The target here is a DUF5679 domain-containing protein from an unclassified planctomycete, a small domain whose sequence may be only one part of the full protein. The binder is a nanobody, and both chains are numbered sequentially, so its residue numbers will not match the usual antibody schemes.

Target sequence: MATIPFPQFTPSARNRWEKVPDWAREKILETVWCGNCLAGTPMQLRVGRMENKCLILEGTCETCGNDVVRLIEPEE

The site on the target was a mixed surface. Its strands offered Trp33, Leu38, Ala39, Ile56, Val69 and Leu71 as greasy or aromatic contacts, with Arg49, Glu51 and Arg70 adding charge. Loop residues Gly35, Asn36, Cys37 and Glu73 lay alongside, and Lys27 sat on a nearby helix. The structures were computed, and so were the verdicts on binding: no laboratory affinity measurement supports any of them.

Starting nanobody: QVQLQESGGGLVQAGGSLRLSCAASGTSISYIDVGWYRQAPGKERELVAGINDGGRTRYADSVKSRFTISRDNAKNTVYLQMNSLKPEDTAVYYCAAFGEEHYGKEYWGQGTQVTVSS

Modelled complex:
Amino acid sequence: MATIPFPQFTPSARNRWEKVPDWAREKILETVWCGNCLAGTPMQLRVGRMENKCLILEGTCETCGNDVVRLIEPEE
Amino acid sequence: QVQLQESGGGLVQAGGSLRLSCAASGTSISYIDVGWYRQAPGKERELVAGINDGGRTRYADSVKSRFTISRDNAKNTVYLQMNSLKPEDTAVYYCAAFGEEHYGKEYWGQGTQVTVSS
Repeated sequence: MATIPFPQFTPSARNRWEKVPDWAREKILETVWCGNCLAGTPMQLRVGRMENKCLILEGTCETCGNDVVRLIEPEE
Repeated sequence: QVQLQESGGGLVQAGGSLRLSCAASGTSISYIDVGWYRQAPGKERELVAGINDGGRTRYADSVKSRFTISRDNAKNTVYLQMNSLKPEDTAVYYCAAFGEEHYGKEYWGQGTQVTVSS
């Protein structure tokens, strides 16, 4: 049984993500490394959370369906 | 911590060859994916070649059959052999590492300039 919540951000992750300009958010989500495709690929974003002050974006590769993740380092 | 250092760039005449090196420290290249990217002035950075931790490779169409990505686990280094170079291959070349154990953290080298003269 798989339960996958649609785009869920913790409050702190949402605050951090919303500080990223729209053009940068689009670029980040379009170029997530997929180890199956061996390329940057568009991500279907599912989860945003914070880990050690870093924003973690989790989702699936839109090309092959593999799980992918992207870390965004703390803002200045 | 993971660090990447590129070398091997330079000026070369069209039709020539260069081999770029990406030396890694702070991790074993046996456990990461590595991509070579390039960026020409005024253009977006593009993937040129990739190799995963299992050794499977992929190439951009523009460099297929001319470029070869490989790794030497004993030297902890990934190479990009570039043959039959064309002026349009002129760019700054970057290696990048993608570590699954670090929640998708990307590690990037400083870049090495490749200039192909006609």

In the starting model, CDR1, CDR2 and CDR3 all touched the target. That design was the first baseline, and each new set of mutations was made on the best design so far.

The first design carried Tyr31→Leu and Asp33→Ser in CDR1 and Gly54→Glu in CDR2. In comparison to the baseline, it showed a predicted loss of affinity for the target, so the baseline stayed. Asp33 had hydrogen-bonded to and packed against target Trp33, while Tyr31 and Gly54 had no steady contact. The variant's placement was too uncertain to read. Serine's shorter, uncharged side chain may have served Trp33 less well, but the three changes were not separated.

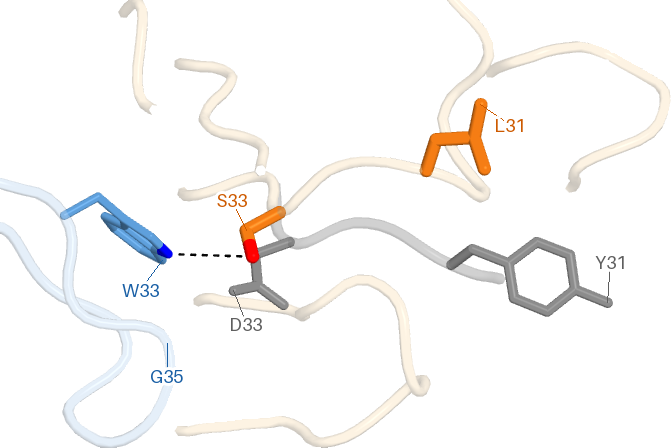
Close-up of Asp33→Ser and Tyr31→Leu near target Trp33 and Gly35, with the old side chains gray, the new ones orange and the target's residues blue. Throughout, dashed lines are the polar contacts of just the one model drawn; some don't hold up in repeat predictions, and the text doesn't count them.

Next came Asn52→Gln in CDR2 with Tyr103→Trp and Lys105→Tyr in CDR3. With these mutations, the complex was predicted to form far less readily, and the baseline was kept. Asn52 had packed on target Leu38, Tyr103 on Glu51 and Ile56, and Lys105 had paired with Glu73. No reliable contacts emerged for the replacements. Tyrosine cannot supply lysine's positive charge to Glu73, which may have contributed.

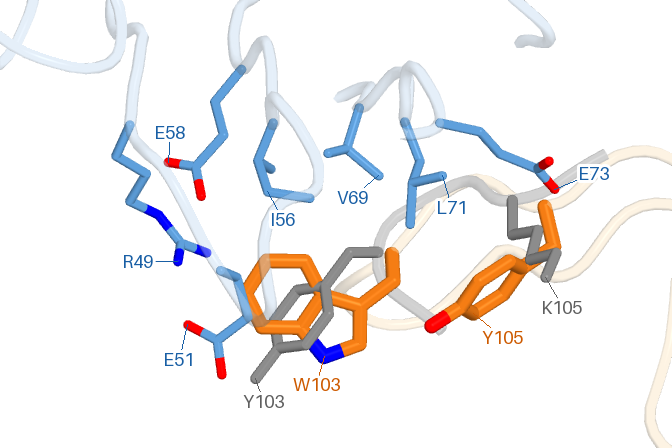
Close-up of Tyr103→Trp and Lys105→Tyr, with target residues including Glu51, Ile56, Leu71 and Glu73.

A single mutation followed, Asp33→Leu in CDR1. It was predicted to weaken affinity for the target severely, and the baseline did not change. Asp33 had both hydrogen-bonded to target Trp33 and packed on it. Leucine is greasy enough to pack but cannot hydrogen-bond through its side chain, a likely reason for the drop. The model gave no dependable position for it.

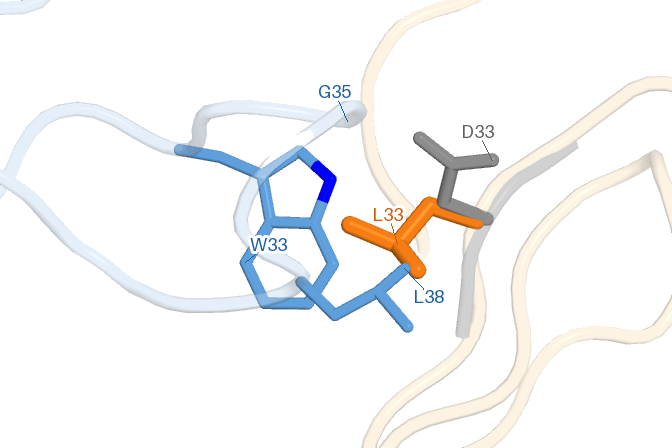
Close-up of Asp33→Leu laid onto the earlier design's pose, with target Trp33, Gly35 and Leu38.

Asp33→Leu then appeared again, joined by Gly104→Arg and Glu106→Lys in CDR3. In comparison to the baseline, this design showed a large predicted loss of affinity, and it was set aside. Gly104 had made a backbone-to-backbone hydrogen bond with target Leu71, and Glu106 a salt bridge with Arg70. Lysine at 106 would probably repel Arg70, although Asp33→Leu had already been costly alone. The new contacts could not be resolved.

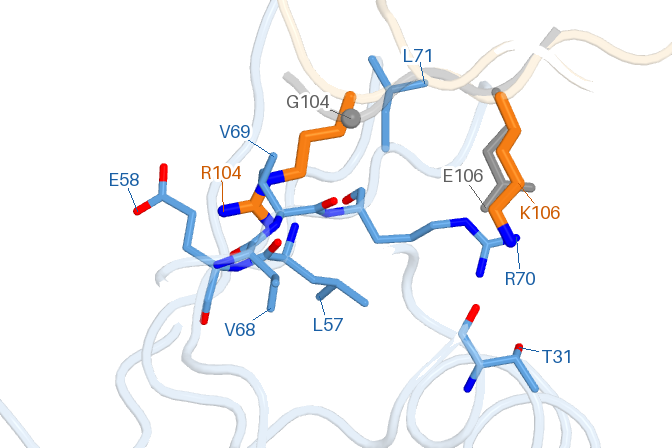
Close-up of Gly104→Arg and Glu106→Lys laid onto the earlier design's pose, with target residues including Arg70 and Leu71.

The next design changed one CDR2 residue, Arg56→Asn. Its complex with the target was predicted to form about as readily as before, so the baseline was retained. Arg56 had packed on target Leu38 and used its side chain to hydrogen-bond to the backbone of Asn36. Asn56 only grazed Leu38, but neighboring Asn52 gained a hydrogen bond to the backbone of target Gly35. That new bond may have offset the loss.

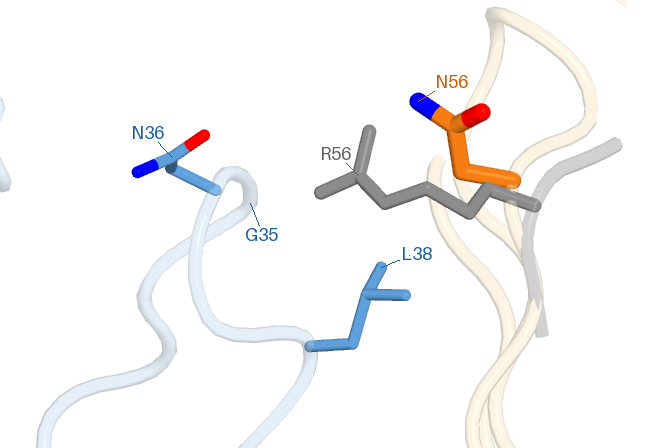
Close-up of Arg56→Asn beside target Gly35, Asn36 and Leu38.

Three CDR3 mutations came together next: Phe98→His, Glu100→Met and His102→Arg. They were predicted to weaken affinity for the target, and the baseline stood. Phe98 had packed against target Trp33, His102 had brushed Leu71, and Glu100 had no steady contact. Histidine is more polar than phenylalanine and may suit Trp33 less well, but the variant's contacts were unclear and the mutations were not tested apart.

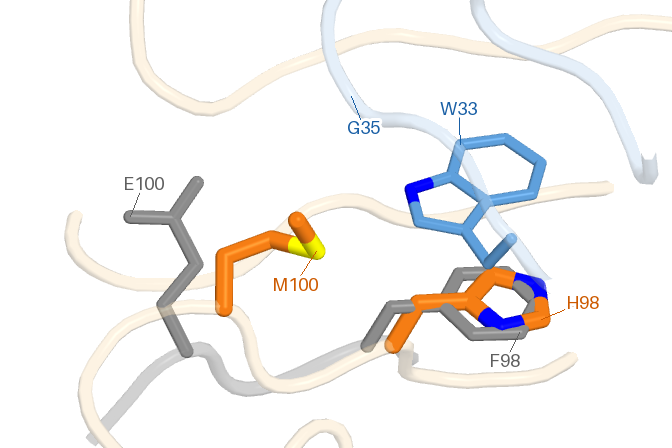
Close-up of Phe98→His and Glu100→Met near target Trp33 and Gly35.

Glu100→Met was then combined with Ile32→Leu in CDR1 and Glu101→Arg in CDR3. In comparison to the baseline, this design showed a predicted gain in affinity, and it became the new baseline. None of the three original residues had touched the target steadily. Met100 now packed on target Trp33, a plausible benefit from replacing a charge with a greasy side chain. Arg56 also gained a hydrogen bond to the backbone of Gly35, while Gly104 lost its backbone bond with Leu71. The gain belongs to the set, not to any one member.

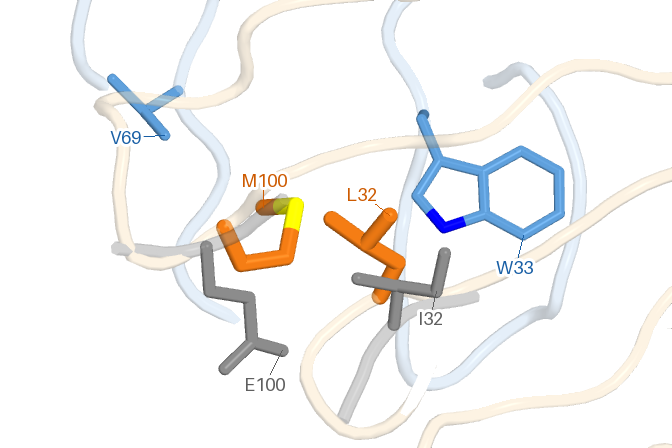
Close-up of Glu100→Met and Ile32→Leu, with target Trp33 and Val69.

On this baseline, Ile51→Gly in CDR2 was tried with Phe98→Val and Gly104→Trp in CDR3. The resulting complex was predicted to form far less readily, and the mutations were dropped. Ile51 had lightly touched target Leu38, Phe98 had packed on Trp33, and Gly104 had skimmed Val69, Arg70 and Leu71. Valine lacks phenylalanine's aromatic ring, which may have weakened the match to Trp33. No trustworthy contacts were available for the replacements.

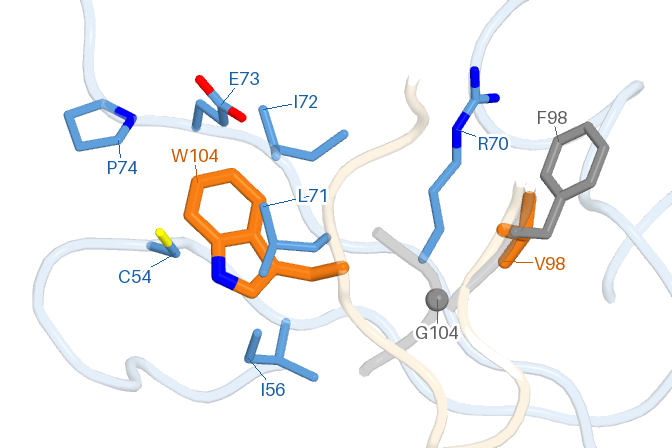
Close-up of Gly104→Trp and Phe98→Val laid onto the earlier design's pose, with target residues including Ile56, Arg70 and Leu71.

Another design paired Asn52→Tyr and Thr57→Ser in CDR2 with Tyr103→Lys in CDR3. It was predicted to weaken affinity for the target drastically, leaving the baseline in place. Asn52 had packed on target Leu38, with Thr57 just reaching it. Tyr103 had covered Glu51, Ile56 and Leu71 and formed a backbone hydrogen bond with Leu71. A charged lysine is probably a poorer partner for Ile56 and Leu71, though its position was not modelled with confidence.

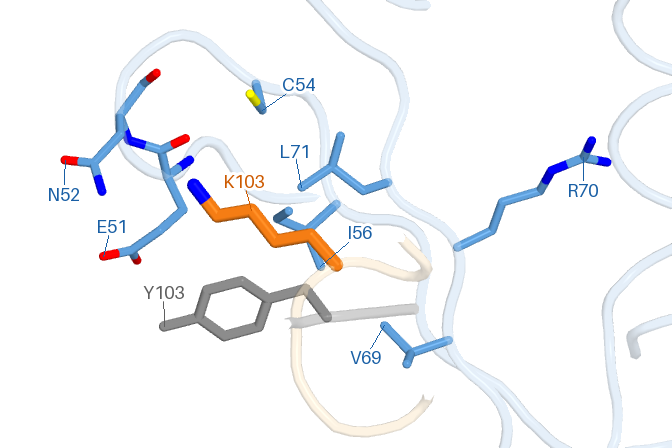
Close-up of Tyr103→Lys laid onto the earlier design's pose, with target residues including Glu51, Ile56 and Leu71.

Arg56→Asn was then repeated alone on the newer baseline. In comparison to that baseline, the design showed a predicted loss of affinity and was not carried forward. Arg56 had by now hydrogen-bonded to the backbones of target Gly35 and Asn36, and to the Asn36 side chain, as well as packing on Leu38. Asn56 kept only a glancing touch on Leu38. Met100 gained packing on Val69, which apparently did not make up for the shorter side chain at 56.

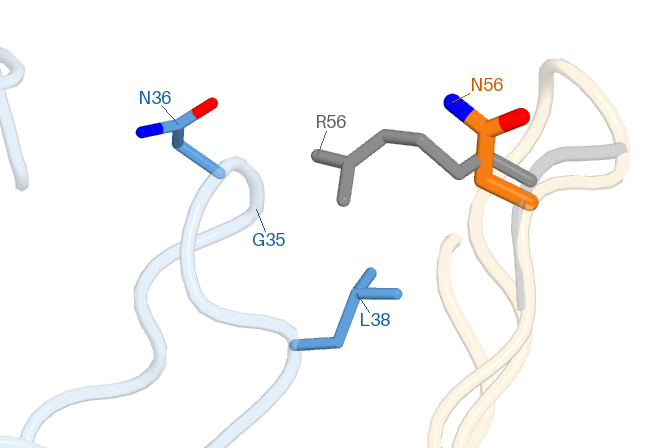
Close-up of Arg56→Asn on the newer baseline, with target Gly35, Asn36 and Leu38.

The following design carried Asn52→Leu in CDR2 and Lys105→Leu and Glu106→Gln in CDR3. Its complex was predicted to form far less readily, so the baseline remained. Lys105 had bridged to target Glu73 and packed on Leu71, Glu106 had bridged to Arg70, and Asn52 had packed on Leu38. Neither leucine nor glutamine carries a charge, so both salt bridges would be lost, a probable part of the penalty. The variant's own contacts could not be made out.

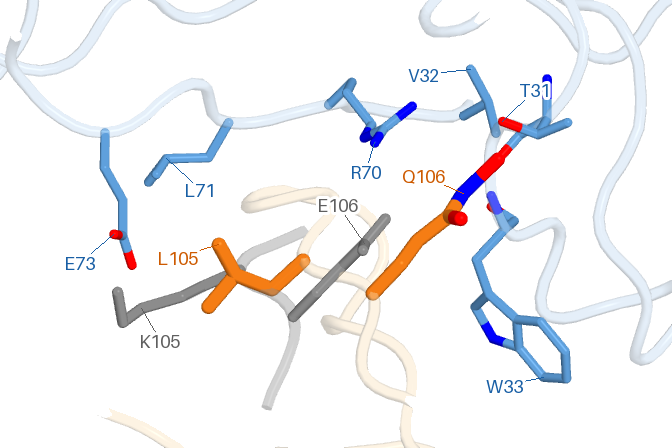
Close-up of Glu106→Gln and Lys105→Leu, with target residues including Arg70, Leu71 and Glu73.

Asp33→Gly, Gly50→Leu and Lys105→Arg were tested next, one in each CDR. Together they were predicted to weaken affinity for the target heavily, and the baseline held. Asp33 had contacted target Trp33, Gly50 had lightly met Leu38, and Lys105 had engaged Leu71 and Glu73. Glycine has no side chain with which to replace aspartate's hydrogen bond, a likely handicap. Arginine preserved the positive charge at 105, but its placement was uncertain.

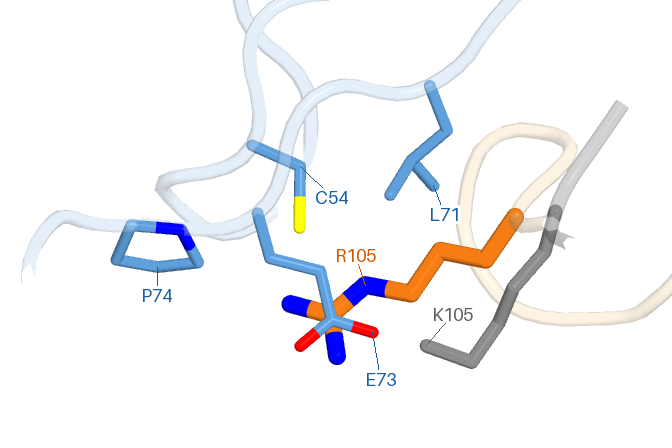
Close-up of Lys105→Arg laid onto the earlier design's pose, with target Cys54, Leu71, Glu73 and Pro74.

Lys105→Arg returned alongside Asp33→Met in CDR1 and Arg56→Ile in CDR2. In comparison to the baseline, this design showed a large predicted loss of affinity, and nothing was carried forward. Asp33 and Arg56 had supplied hydrogen bonds to target Trp33 and to Gly35 and Asn36, respectively. Methionine and isoleucine would be expected to forfeit those bonds. With no clear pose, the share due to each mutation remained unknown.

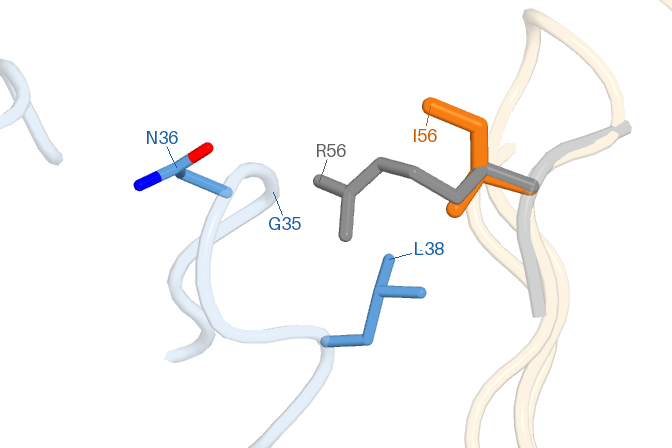
Close-up of Arg56→Ile laid onto the earlier design's pose, with target Gly35, Asn36 and Leu38.

Another trio joined Asn52→Trp in CDR2 to Tyr103→Leu and Glu106→Gln in CDR3. The complex was predicted to form far less readily, and the baseline was unchanged. The original residues had packed on target Leu38, covered Glu51, Ile56 and Leu71, and bridged to Arg70. Leucine's lack of an aromatic ring may have cost contact at 103, but the model left all three replacements poorly defined.

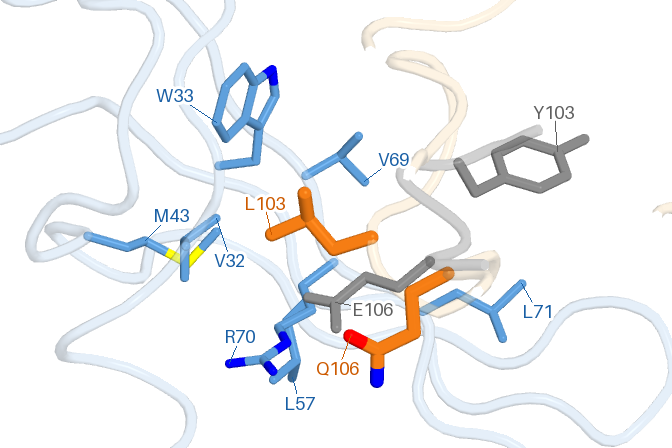
Close-up of Tyr103→Leu and Glu106→Gln laid onto the earlier design's pose, with target residues including Val69, Arg70 and Leu71.

Tyr31→Ile in CDR1, Asp53→Thr in CDR2 and Gly99→Asp in CDR3 formed the next design. They were predicted to improve affinity for the target, and all three entered the baseline. None of these positions touched the target steadily before or after. Elsewhere, Tyr103 gained packing on Val69 while framework residue Leu47 lost packing on Trp33. These contacts do not clearly explain the improvement or show which mutation mattered.

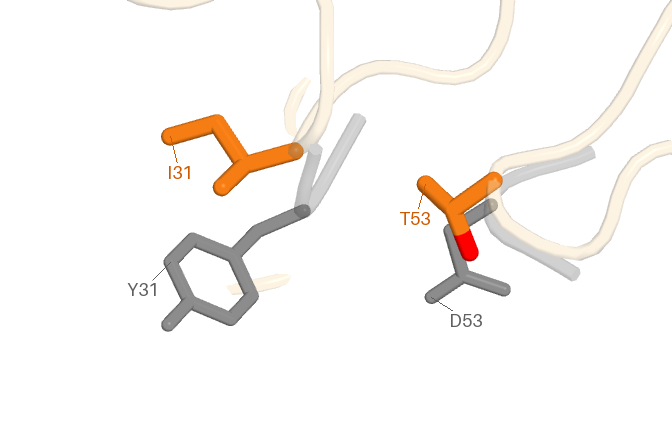
Close-up of Tyr31→Ile and Asp53→Thr, with no target residue close enough to be drawn.

The next design carried Val34→Tyr and Gly35→Gln in CDR1 and Arg58→Lys in CDR2. In comparison to the baseline, it showed a large predicted loss of affinity and was discarded. Binder residues Val34 and Gly35 had lightly touched target Trp33, while Arg58 had packed on Leu38 and hydrogen-bonded to the backbone of Cys37. The bulkier CDR1 side chains may have crowded the site. Lysine kept the charge at 58, but no firm contacts could be assigned.

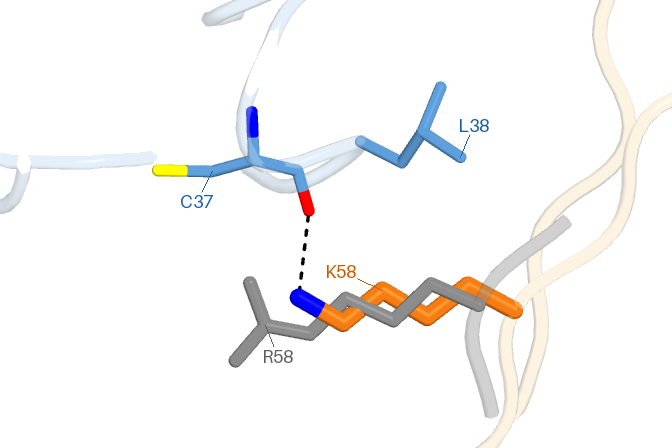
Close-up of Arg58→Lys near target Cys37 and Leu38.

Glu106→Trp in CDR3 was tested alone. Its complex with the target was predicted to form far less readily, and the baseline stayed put. Glu106 had formed a salt bridge with target Arg70. Tryptophan is large and aromatic but uncharged, so loss of that pairing is a reasonable explanation. The model could not place the new side chain convincingly.

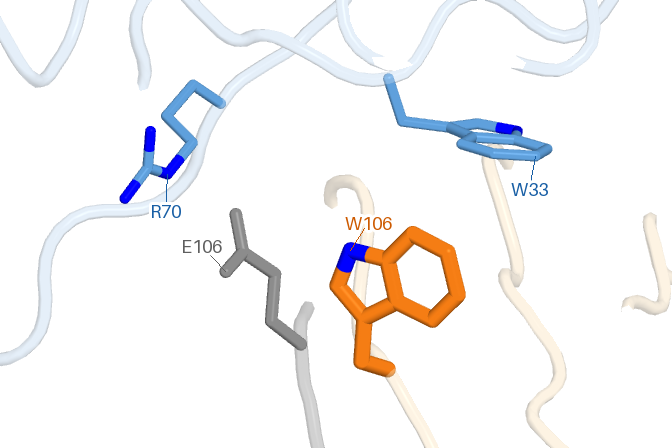
Close-up of Glu106→Trp with target Trp33 and Arg70.

Thr57→Val in CDR2 was next combined with Tyr103→Asn and Gly104→Leu in CDR3. The set was predicted to weaken affinity for the target greatly, so it was rejected. This time the contacts were readable. Tyr103 had covered Glu51, Ile56, Val69 and Leu71 and made a backbone hydrogen bond with Leu71; Asn103 merely skimmed Leu71. Leu104 gained packing on Ile56, Val69 and Leu71, and Arg56 bonded to Asn36. Those gains apparently did not compensate for losing the larger aromatic residue. Val57 touched Leu38 as lightly as threonine had.

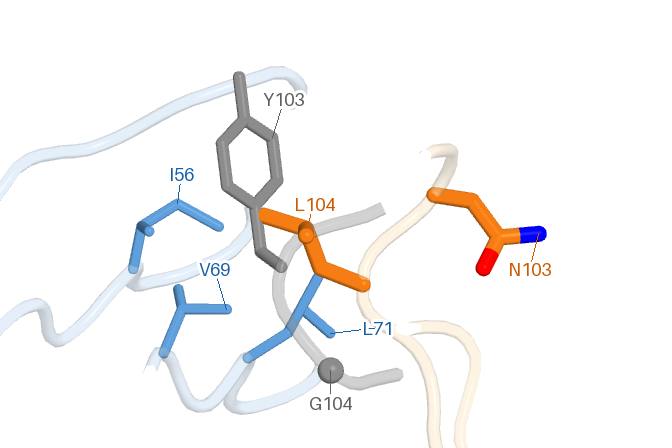
Close-up of Tyr103→Asn and Gly104→Leu, with the old binder laid onto the new pose and target Ile56, Val69 and Leu71 shown.

Then Asn52→Gly was made alone in CDR2. In comparison to the baseline, the design showed a predicted gain in affinity and replaced it. Asn52 had packed on target Leu38, whereas Gly52 barely reached it. The contacts therefore do not account for the gain, although this single mutation does isolate its source.

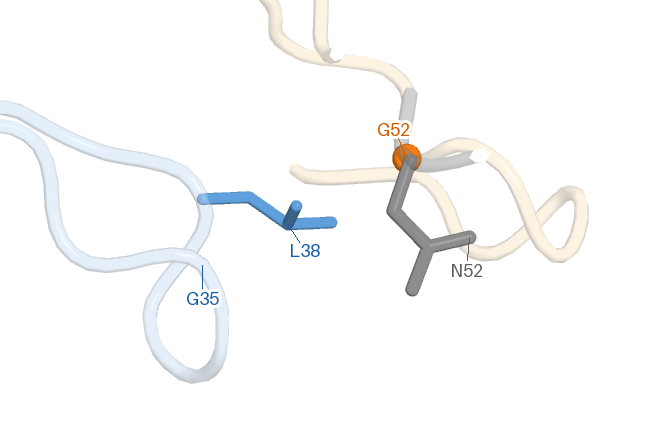
Close-up of Asn52→Gly near target Gly35 and Leu38.

That was the last design, and the best overall. It combined Tyr31→Ile, Ile32→Leu, Asn52→Gly, Asp53→Thr, Gly99→Asp, Glu100→Met and Glu101→Arg, and its predicted affinity was far better than the starting nanobody's.

Final nanobody: QVQLQESGGGLVQAGGSLRLSCAASGTSISILDVGWYRQAPGKERELVAGIGTGGRTRYADSVKSRFTISRDNAKNTVYLQMNSLKPEDTAVYYCAAFDMRHYGKEYWGQGTQVTVSS

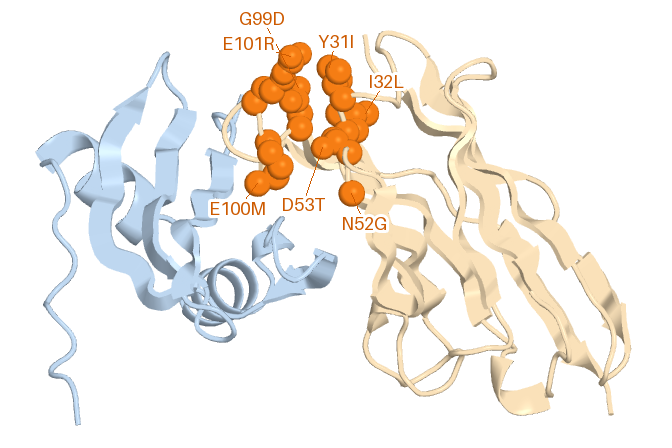
The whole final complex, with the target pale blue, the binder pale orange and the side chains that differ from the start shown as orange spheres.

Taken together, the predictions favor a binder that meets this target with both aromatic and charged side chains. Asp33 should stay: it hydrogen-bonds to and packs on target Trp33, and leucine there was costly even alone. Phe98 and Met100 add packing on Trp33, though methionine's benefit was seen only within a set. At 103, the predictions favor tyrosine over target Glu51, Ile56, Val69 and Leu71; tryptophan, lysine, leucine and asparagine all appeared in much weaker designs, but never alone.

Charge matters at the edge of the site. Glu106 pairs with target Arg70, and its replacement by tryptophan alone was predicted to be very damaging. Lys105 pairs with Glu73, but its importance is less certain because it was changed only in groups. In CDR2, Arg56 and Arg58 reach the backbone of the Gly35 to Cys37 loop and pack on Leu38. Asparagine at 56 made little difference at first but was worse on the improved baseline, while position 58 was never tested alone.

Position 52 favors glycine over asparagine, and the larger residues tried there came only in failing combinations. The predictions advise against removing the charge at 106 or the hydrogen-bonding group at 33, and urge caution with bulky residues at 104. They also suggest that positions without direct contact can matter, for reasons these models do not reveal.